# Tuning a nanobody against a Pseudomonas toxin

The target is the toxin component of a Pseudomonas toxin-antitoxin system.

Target sequence: MVNTTSKPRYDLRSMQRAAKEARGLTITPRARQDAENLGYDLPGIRSLVARLEPSDFDHVWILKDDRGRVKLDIEGKEIAMDVYSPWIEAPNGDRCRIYLKMKLTHNTFAITSIQSFHQKRK

Starting nanobody, numbered sequentially along the chain: QVQLVESGGGLVQPGGSLRLSCVDSRSLIRSFKVNWYRQAPGKERELVAALDPGGDTYYADSVKGRFTISRDNAKNTVYLQMRDLKPEDTAVYYCNLGLLHPGGSDPWGQGTQVTVSS

All structures and binding outcomes here are computed predictions, not laboratory measurements.

## 1. Lys33Ile/Leu100Arg

Binder Lys33 bonds with target Ser55 and Asp56, while binder Leu100 nestles against target Leu48, Arg51 and Pro86. Does Lys33Ile/Leu100Arg damage binding?

Result: It does; predicted binding suffers badly. No reliable pose emerges. Arginine may fit poorly beside target Arg51, though losing the lysine's bonds could also matter.

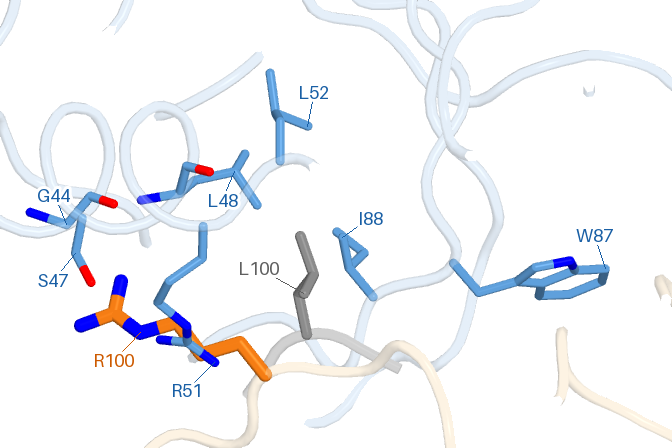
Leu100Arg laid onto the earlier pose near target Leu48 and Arg51, with the old side chain gray, the new one orange and target residues blue. In every panel, a dashed line is a polar contact in that particular model; the text follows the consensus of the predictions, so the two can differ.

## 2. Asp56Met/Pro102Lys

Binder Asp56 touches target Met1, and binder Pro102 rests on target Pro91. Is binding weaker or stronger with Asp56Met/Pro102Lys?

Result: Weaker, by prediction. The binder's placement is uncertain, so contacts cannot explain the loss.

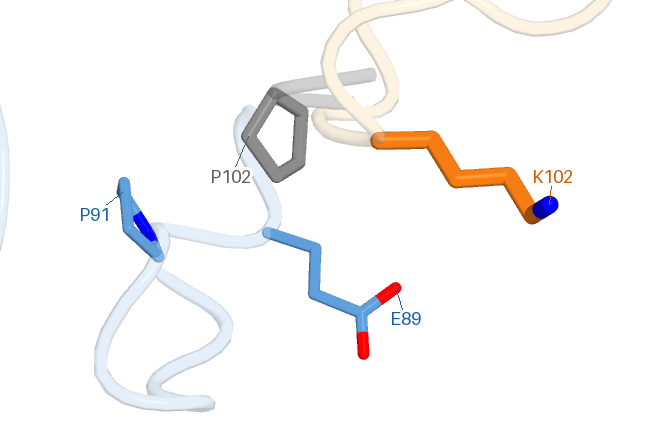
Pro102Lys near target Glu89 and Pro91.

## 3. Tyr58Arg/Leu100Phe

Binder Tyr58 lies against target Met1, Pro54 and Ser55, while Leu100 occupies the patch around target Leu48. What is expected of Tyr58Arg/Leu100Phe?

Result: Binding is likely much impaired relative to the starting design. There is no dependable pose; losing the tyrosine ring or crowding the leucine's site could be responsible.

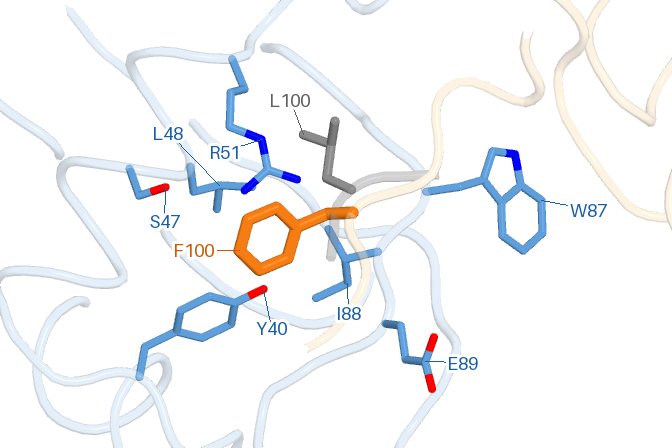
Leu100Phe laid onto the earlier pose near target Leu48, Arg51 and Ile88.

## 4. Gly98Arg/His101Ala

In the binder's CDR3 loop, Gly98 only grazes target Trp87, and His101 hydrogen-bonds to target Glu89 and Arg51. What is the consequence of Gly98Arg/His101Ala?

Result: Enhanced predicted binding, making this the working design. Arg98 forms salt bridges with target Glu53 and Asp56 and hydrogen-bonds to the backbone of target Arg51. Ala101 keeps its backbone bond to Arg51 but loses the bond to Glu89, and binder Lys33 loses its salt bridge. Pairing arginine with two acids plausibly outweighs those losses, although neither substitution is tested alone.

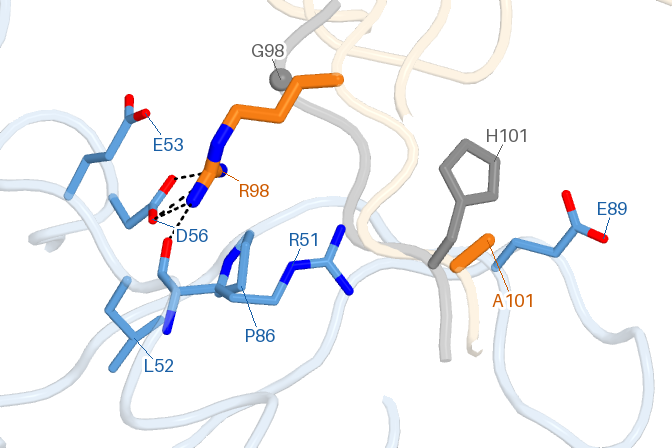
Gly98Arg/His101Ala with target Arg51, Glu53, Asp56 and Glu89.

## 5. Ser31Arg/Leu100Thr

Binder Ser31 brushes target Trp87 and Arg95, and Leu100 now contacts target Leu48, Arg51, Pro86 and Ile88. Does Ser31Arg/Leu100Thr strengthen, weaken or preserve binding?

Result: It weakens binding sharply, by this prediction, leaving no trustworthy pose. Threonine may be too short and polar for the leucine's site, and target Arg95 may repel the new arginine.

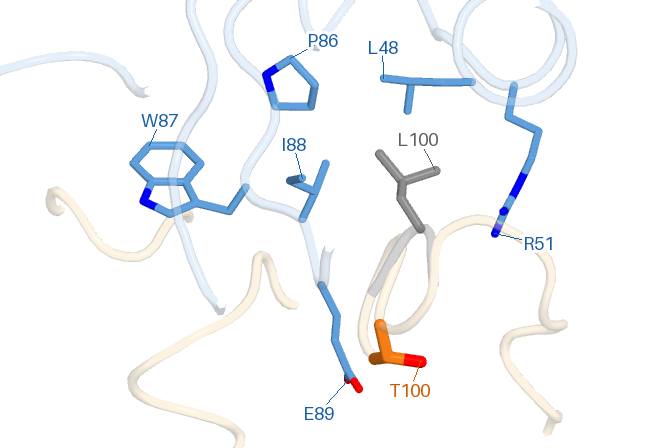
Leu100Thr laid onto the earlier pose near target Leu48, Pro86 and Ile88.

## 6. Pro102Arg/Asp106Ile

Binder Pro102 meets target Pro91, and binder Asp106 forms a salt bridge with target Arg51. Does Pro102Arg/Asp106Ile hurt binding?

Result: It does; modelled binding falls steeply. Arg102 still reaches Pro91, but Ile106 has no lasting contact and the pose shifts. Removing an acid while adding a positive charge probably suits the surroundings of Arg51 poorly.

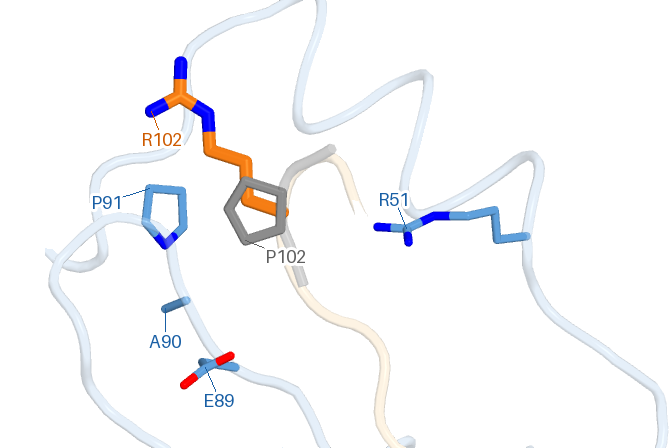
Pro102Arg near target Arg51, Glu89 and Pro91.

## 7. Leu99Ile/Ala101Ser

Binder Leu99 pairs backbone to backbone with target Glu89, which binder Ala101 also touches. Is binding weaker or stronger with Leu99Ile/Ala101Ser?

Result: Neither; the prediction is about the same, and the working design stays. Ile99 gains packing against Glu89 as Ser101 loses it. Both keep their backbone hydrogen bonds, which may explain the tolerance.

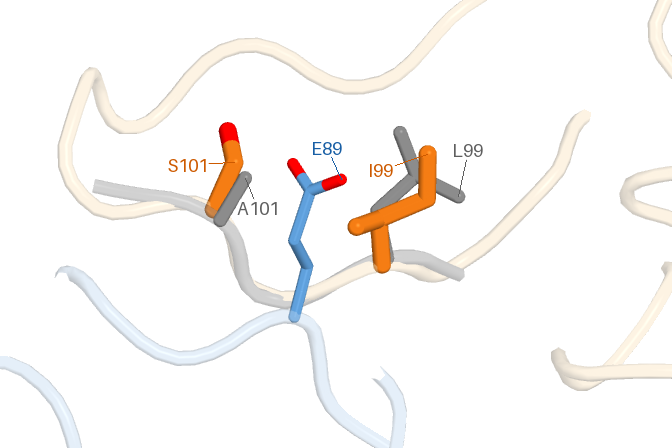
Leu99Ile/Ala101Ser beside target Glu89.

## 8. Lys33His/Leu100Asp

Binder Lys33 hydrogen-bonds to target Ser55, and Leu100 sits against target Leu48 and Ile88. How should Lys33His/Leu100Asp compare with the working design?

Result: Binding is expected to be far poorer. No convincing pose is found. Burying a carboxylate among nonpolar side chains is costly, making Asp100 a likely contributor.

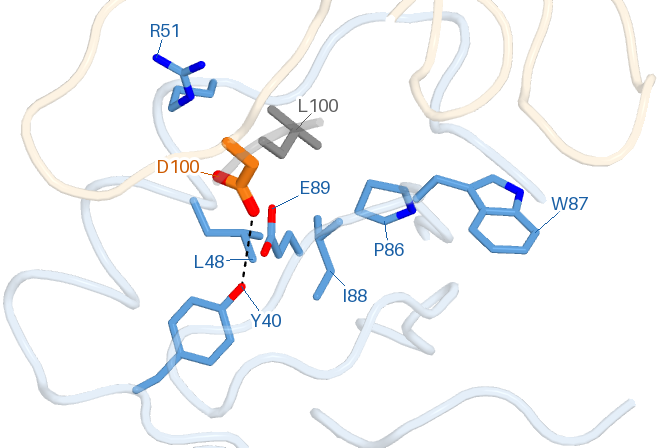
Leu100Asp among target Leu48, Arg51, Pro86 and Ile88.

## 9. Leu28Ala/Ala101Ser

Binder Leu28 skims target Arg95, while Ala101 contacts target Arg51 and Glu89. What does Leu28Ala/Ala101Ser do to binding?

Result: Predicted binding is reduced. Ser101 keeps both contacts, but Ala28 makes no steady one, and binder Phe32 leaves target Ile88 and Glu89. Since variant 7 tolerates Ser101, the leucine may matter, perhaps by supporting the CDR1 loop.

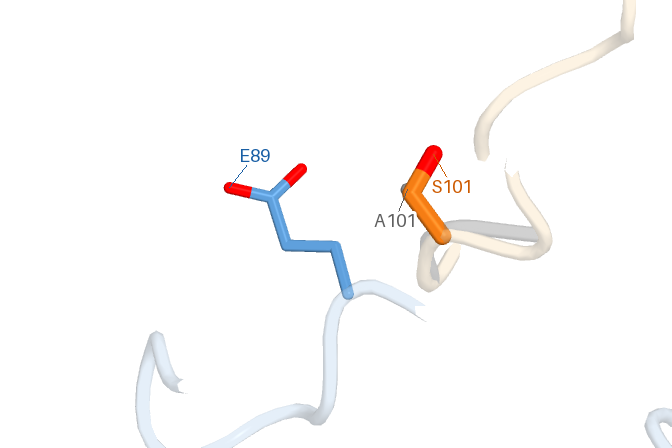
Ala101Ser beside target Glu89.

## 10. Pro53Val/Arg98Asp

Binder Pro53 leans on target Trp87, and Arg98 bridges target Glu53 and Asp56. Will Pro53Val/Arg98Asp strengthen, weaken or preserve binding?

Result: It weakens computed binding greatly. The pose is unresolved, but aspartate would bring negative charge toward two acids, probably turning attraction into repulsion.

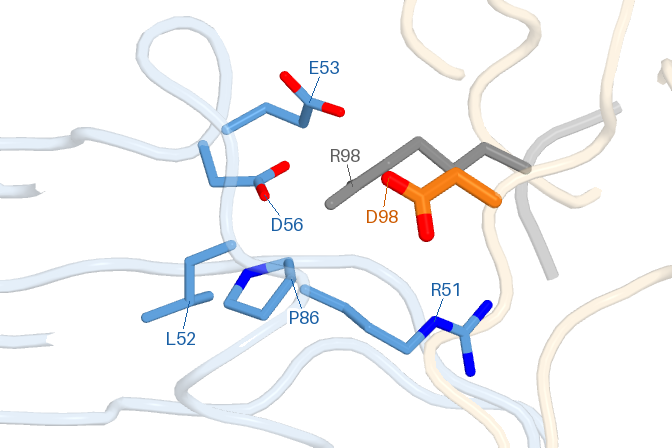
Arg98Asp near target Arg51, Glu53 and Asp56.

## 11. Leu28Glu/Asp56Phe

Binder Leu28 hardly reaches target Arg95, and binder Asp56 now has no consistent partner. Does Leu28Glu/Asp56Phe damage binding?

Result: It does; predicted binding suffers. Neither new residue engages the target steadily. Binder Phe32 again loses target Ile88 and Glu89, consistent with an indirect, loop-shaping role for Leu28.

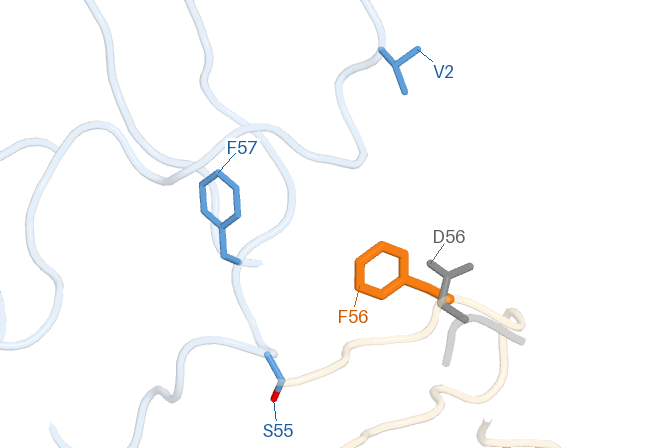
Binder Asp56Phe near target Val2, Ser55 and Phe57.

## 12. Pro53Trp/Arg98Lys

Binder Pro53 contacts target Trp87, while Arg98 holds two target acids and the backbone of target Arg51. Is binding weaker or stronger with Pro53Trp/Arg98Lys?

Result: Much weaker in the model, with no settled pose. Lysine keeps the charge but lacks arginine's broad array of hydrogen-bond donors. That, tryptophan's bulk, or both may be responsible.

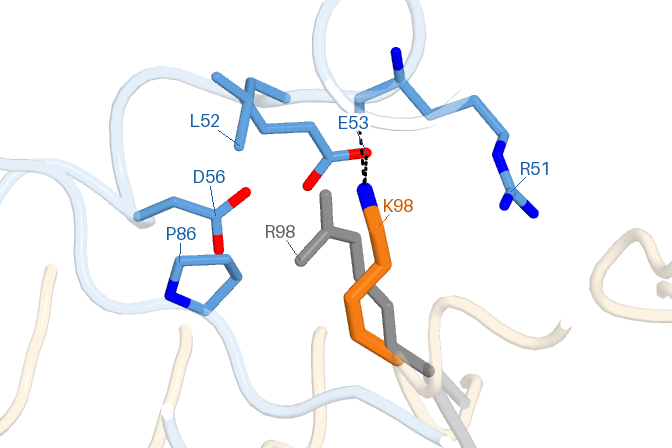
Arg98Lys near target Glu53 and Asp56.

## 13. Thr57Ile/Arg98Lys

Binder Thr57 makes only glancing contact with target Met1, while Arg98 pairs with target Glu53 and Asp56. What is expected of Thr57Ile/Arg98Lys?

Result: Binding is likely far below that of the working design. The pose is again unreliable, this time with binder Pro53 intact, suggesting that position 98 needs arginine's shape as well as its charge.

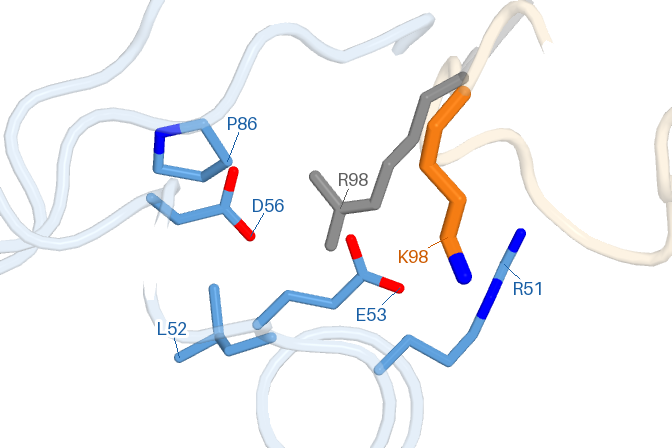
Arg98Lys with target Arg51, Glu53 and Asp56.

## 14. Pro53Leu/Tyr59Leu

Binder Pro53 rests against target Trp87, whereas binder Tyr59 has no regular target contact. What follows from Pro53Leu/Tyr59Leu?

Result: Greatly reduced predicted binding. Leu53 scarcely meets Trp87, binder Asp52 loses that ring too, and Leu59 remains unengaged. Proline's compact, rigid ring may hold the CDR2 loop against the tryptophan.

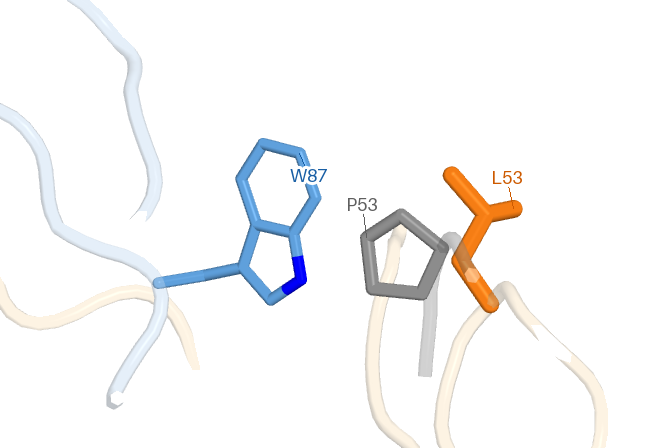
Pro53Leu beside target Trp87.

## 15. Tyr59Trp/Leu100Phe

Binder Tyr59 lacks a steady partner, while Leu100 touches target Leu48, Arg51, Pro86 and Ile88. Does Tyr59Trp/Leu100Phe strengthen, weaken or preserve binding?

Result: It weakens binding, by this prediction. Phe100 keeps those neighbors and adds target Leu52 and Asp56, while Trp59 gains none. The contacts alone do not explain the loss; either larger ring might introduce strain.

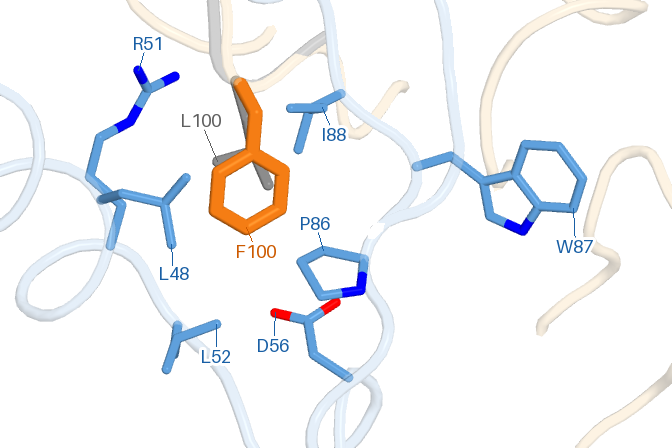
Leu100Phe among target Leu48, Leu52, Asp56 and Ile88.

## 16. Leu28Gln/Leu100Gln

Binder Leu28 lightly touches target Arg95, and Leu100 covers target Leu48 and Ile88. Does Leu28Gln/Leu100Gln harm binding?

Result: It does; computed binding deteriorates severely, and the binder cannot be placed with confidence. A polar amide at position 100 probably finds too few hydrogen-bond partners in this greasy site.

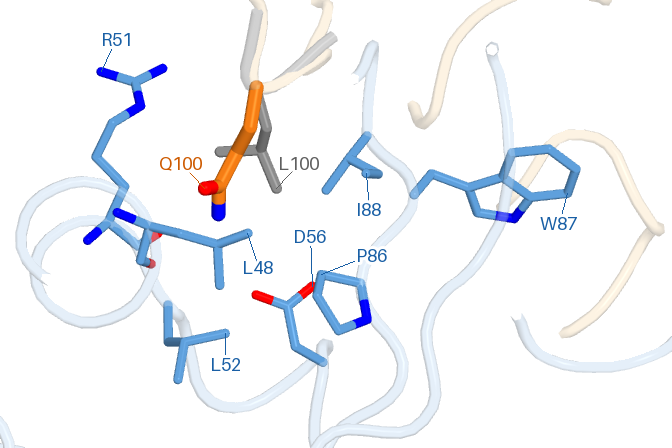
Leu100Gln near target Leu48, Pro86 and Ile88.

## 17. Gly54Asp/Leu99Ile

Binder Gly54 just brushes target Trp87, and Leu99 shares a backbone hydrogen bond with target Glu89. Is binding weaker or stronger with Gly54Asp/Leu99Ile?

Result: Stronger, by prediction, and both substitutions join the working design. Asp54 lies against Trp87 and forms a salt bridge with target Arg97, while Ile99 keeps the backbone bond. Variant 7 also carries Ile99 and changes little, so the new charge pair is the likelier, though unproven, cause.

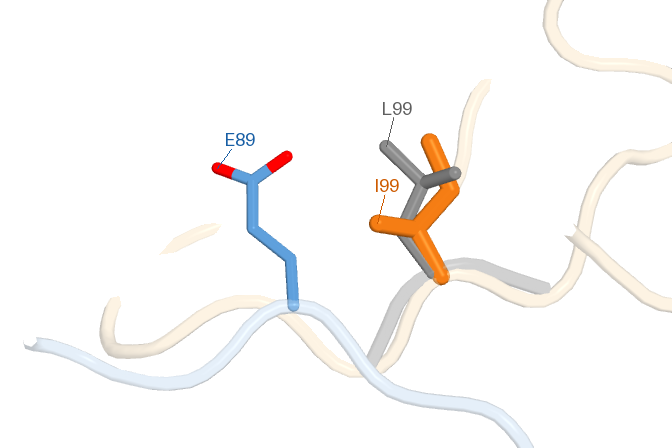
Leu99Ile beside target Glu89.

## 18. Lys33Ala/Pro102Tyr

Binder Lys33 hydrogen-bonds to target Ser55, and Pro102 now touches target Ala90 and Pro91. How should Lys33Ala/Pro102Tyr compare with the working design?

Result: Binding is expected to improve, and both substitutions are kept. Tyr102 hydrogen-bonds to target Asp41 and spreads across target Pro43, Gly44 and Pro91. Ala33 loses the Ser55 bond, and target Glu53 trades its salt bridge with binder Arg98 for a hydrogen bond with binder Tyr37. Binder Asp52 gains a salt bridge to target Arg97. The new ring's wider reach plausibly helps, but these rearrangements may too.

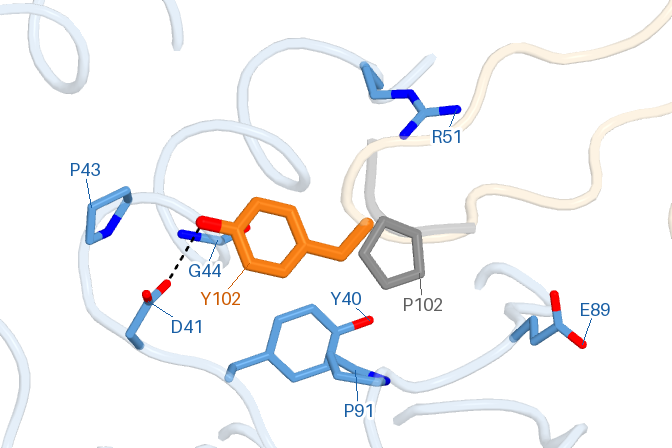
Pro102Tyr with target Asp41, Pro43, Gly44 and Pro91.

## 19. Asp52Phe/Leu100Ile

Binder Asp52 touches target Trp87 and pairs with target Arg97; Leu100 still contacts target Leu48, Arg51, Pro86 and Ile88. What is the consequence of Asp52Phe/Leu100Ile?

Result: Sharply reduced predicted binding. Phe52 meets target Ser55 and Trp87, but binder positions 52 and 56 both lose their salt bridges to Arg97. Ile100 loses Leu48 and Pro86. Lost charge pairing and isoleucine's different branching probably both contribute.

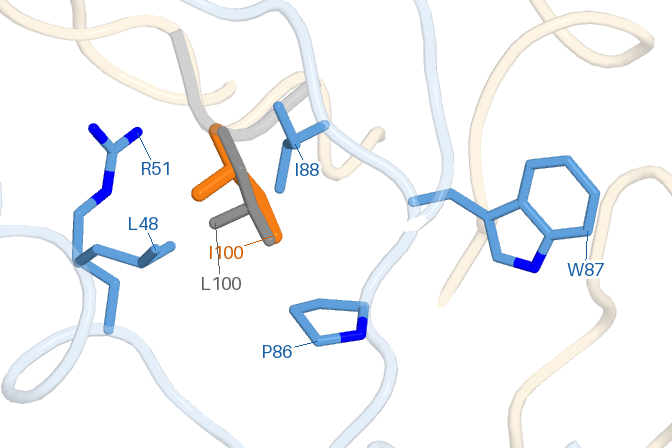
Leu100Ile among target Leu48, Arg51, Pro86 and Ile88.

## The final design

The best design is variant 18, carrying Lys33Ala/Gly54Asp/Gly98Arg/Leu99Ile/His101Ala/Pro102Tyr. Its predicted binding is far better than the starting nanobody's, with moderate confidence in the modelled interface.

Final sequence: QVQLVESGGGLVQPGGSLRLSCVDSRSLIRSFAVNWYRQAPGKERELVAALDPDGDTYYADSVKGRFTISRDNAKNTVYLQMRDLKPEDTAVYYCNLRILAYGGSDPWGQGTQVTVSS

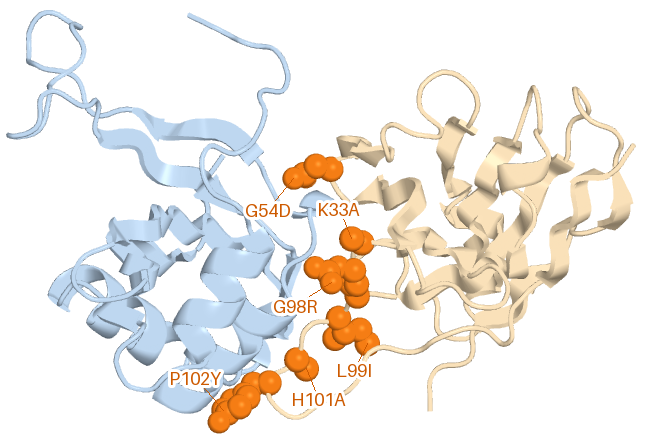
The final complex, with the target pale blue, the binder pale orange and side chains that differ from the start as orange spheres.

## What this target wants

Because substitutions come in pairs, individual preferences are inferences. In the binder's CDR3, the predictions favor arginine at 98, facing target Glu53 and Asp56, and leucine at 100, fitted against target Leu48, Arg51, Pro86 and Ile88. They also favor tyrosine at 102, reaching target Asp41, and aspartate at 106, opposite target Arg51. Binder positions 99 and 101 bond through their backbones and appear to accept conservative changes.

In CDR2, the predictions favor proline at 53 against target Trp87, with aspartates at 52, 54 and 56 around target Arg97. In CDR1, Lys33 looks dispensable once Arg98 is present, whereas Leu28 seems worth keeping despite its minimal contact.

The changes to avoid, by these predictions, are replacing binder Pro53, removing the acids that face target arginines, and altering binder Arg98 or Leu100. Even variants carrying their close relatives, lysine and isoleucine, fare much worse, suggesting that this target selects for side-chain shape as well as charge and hydrophobicity.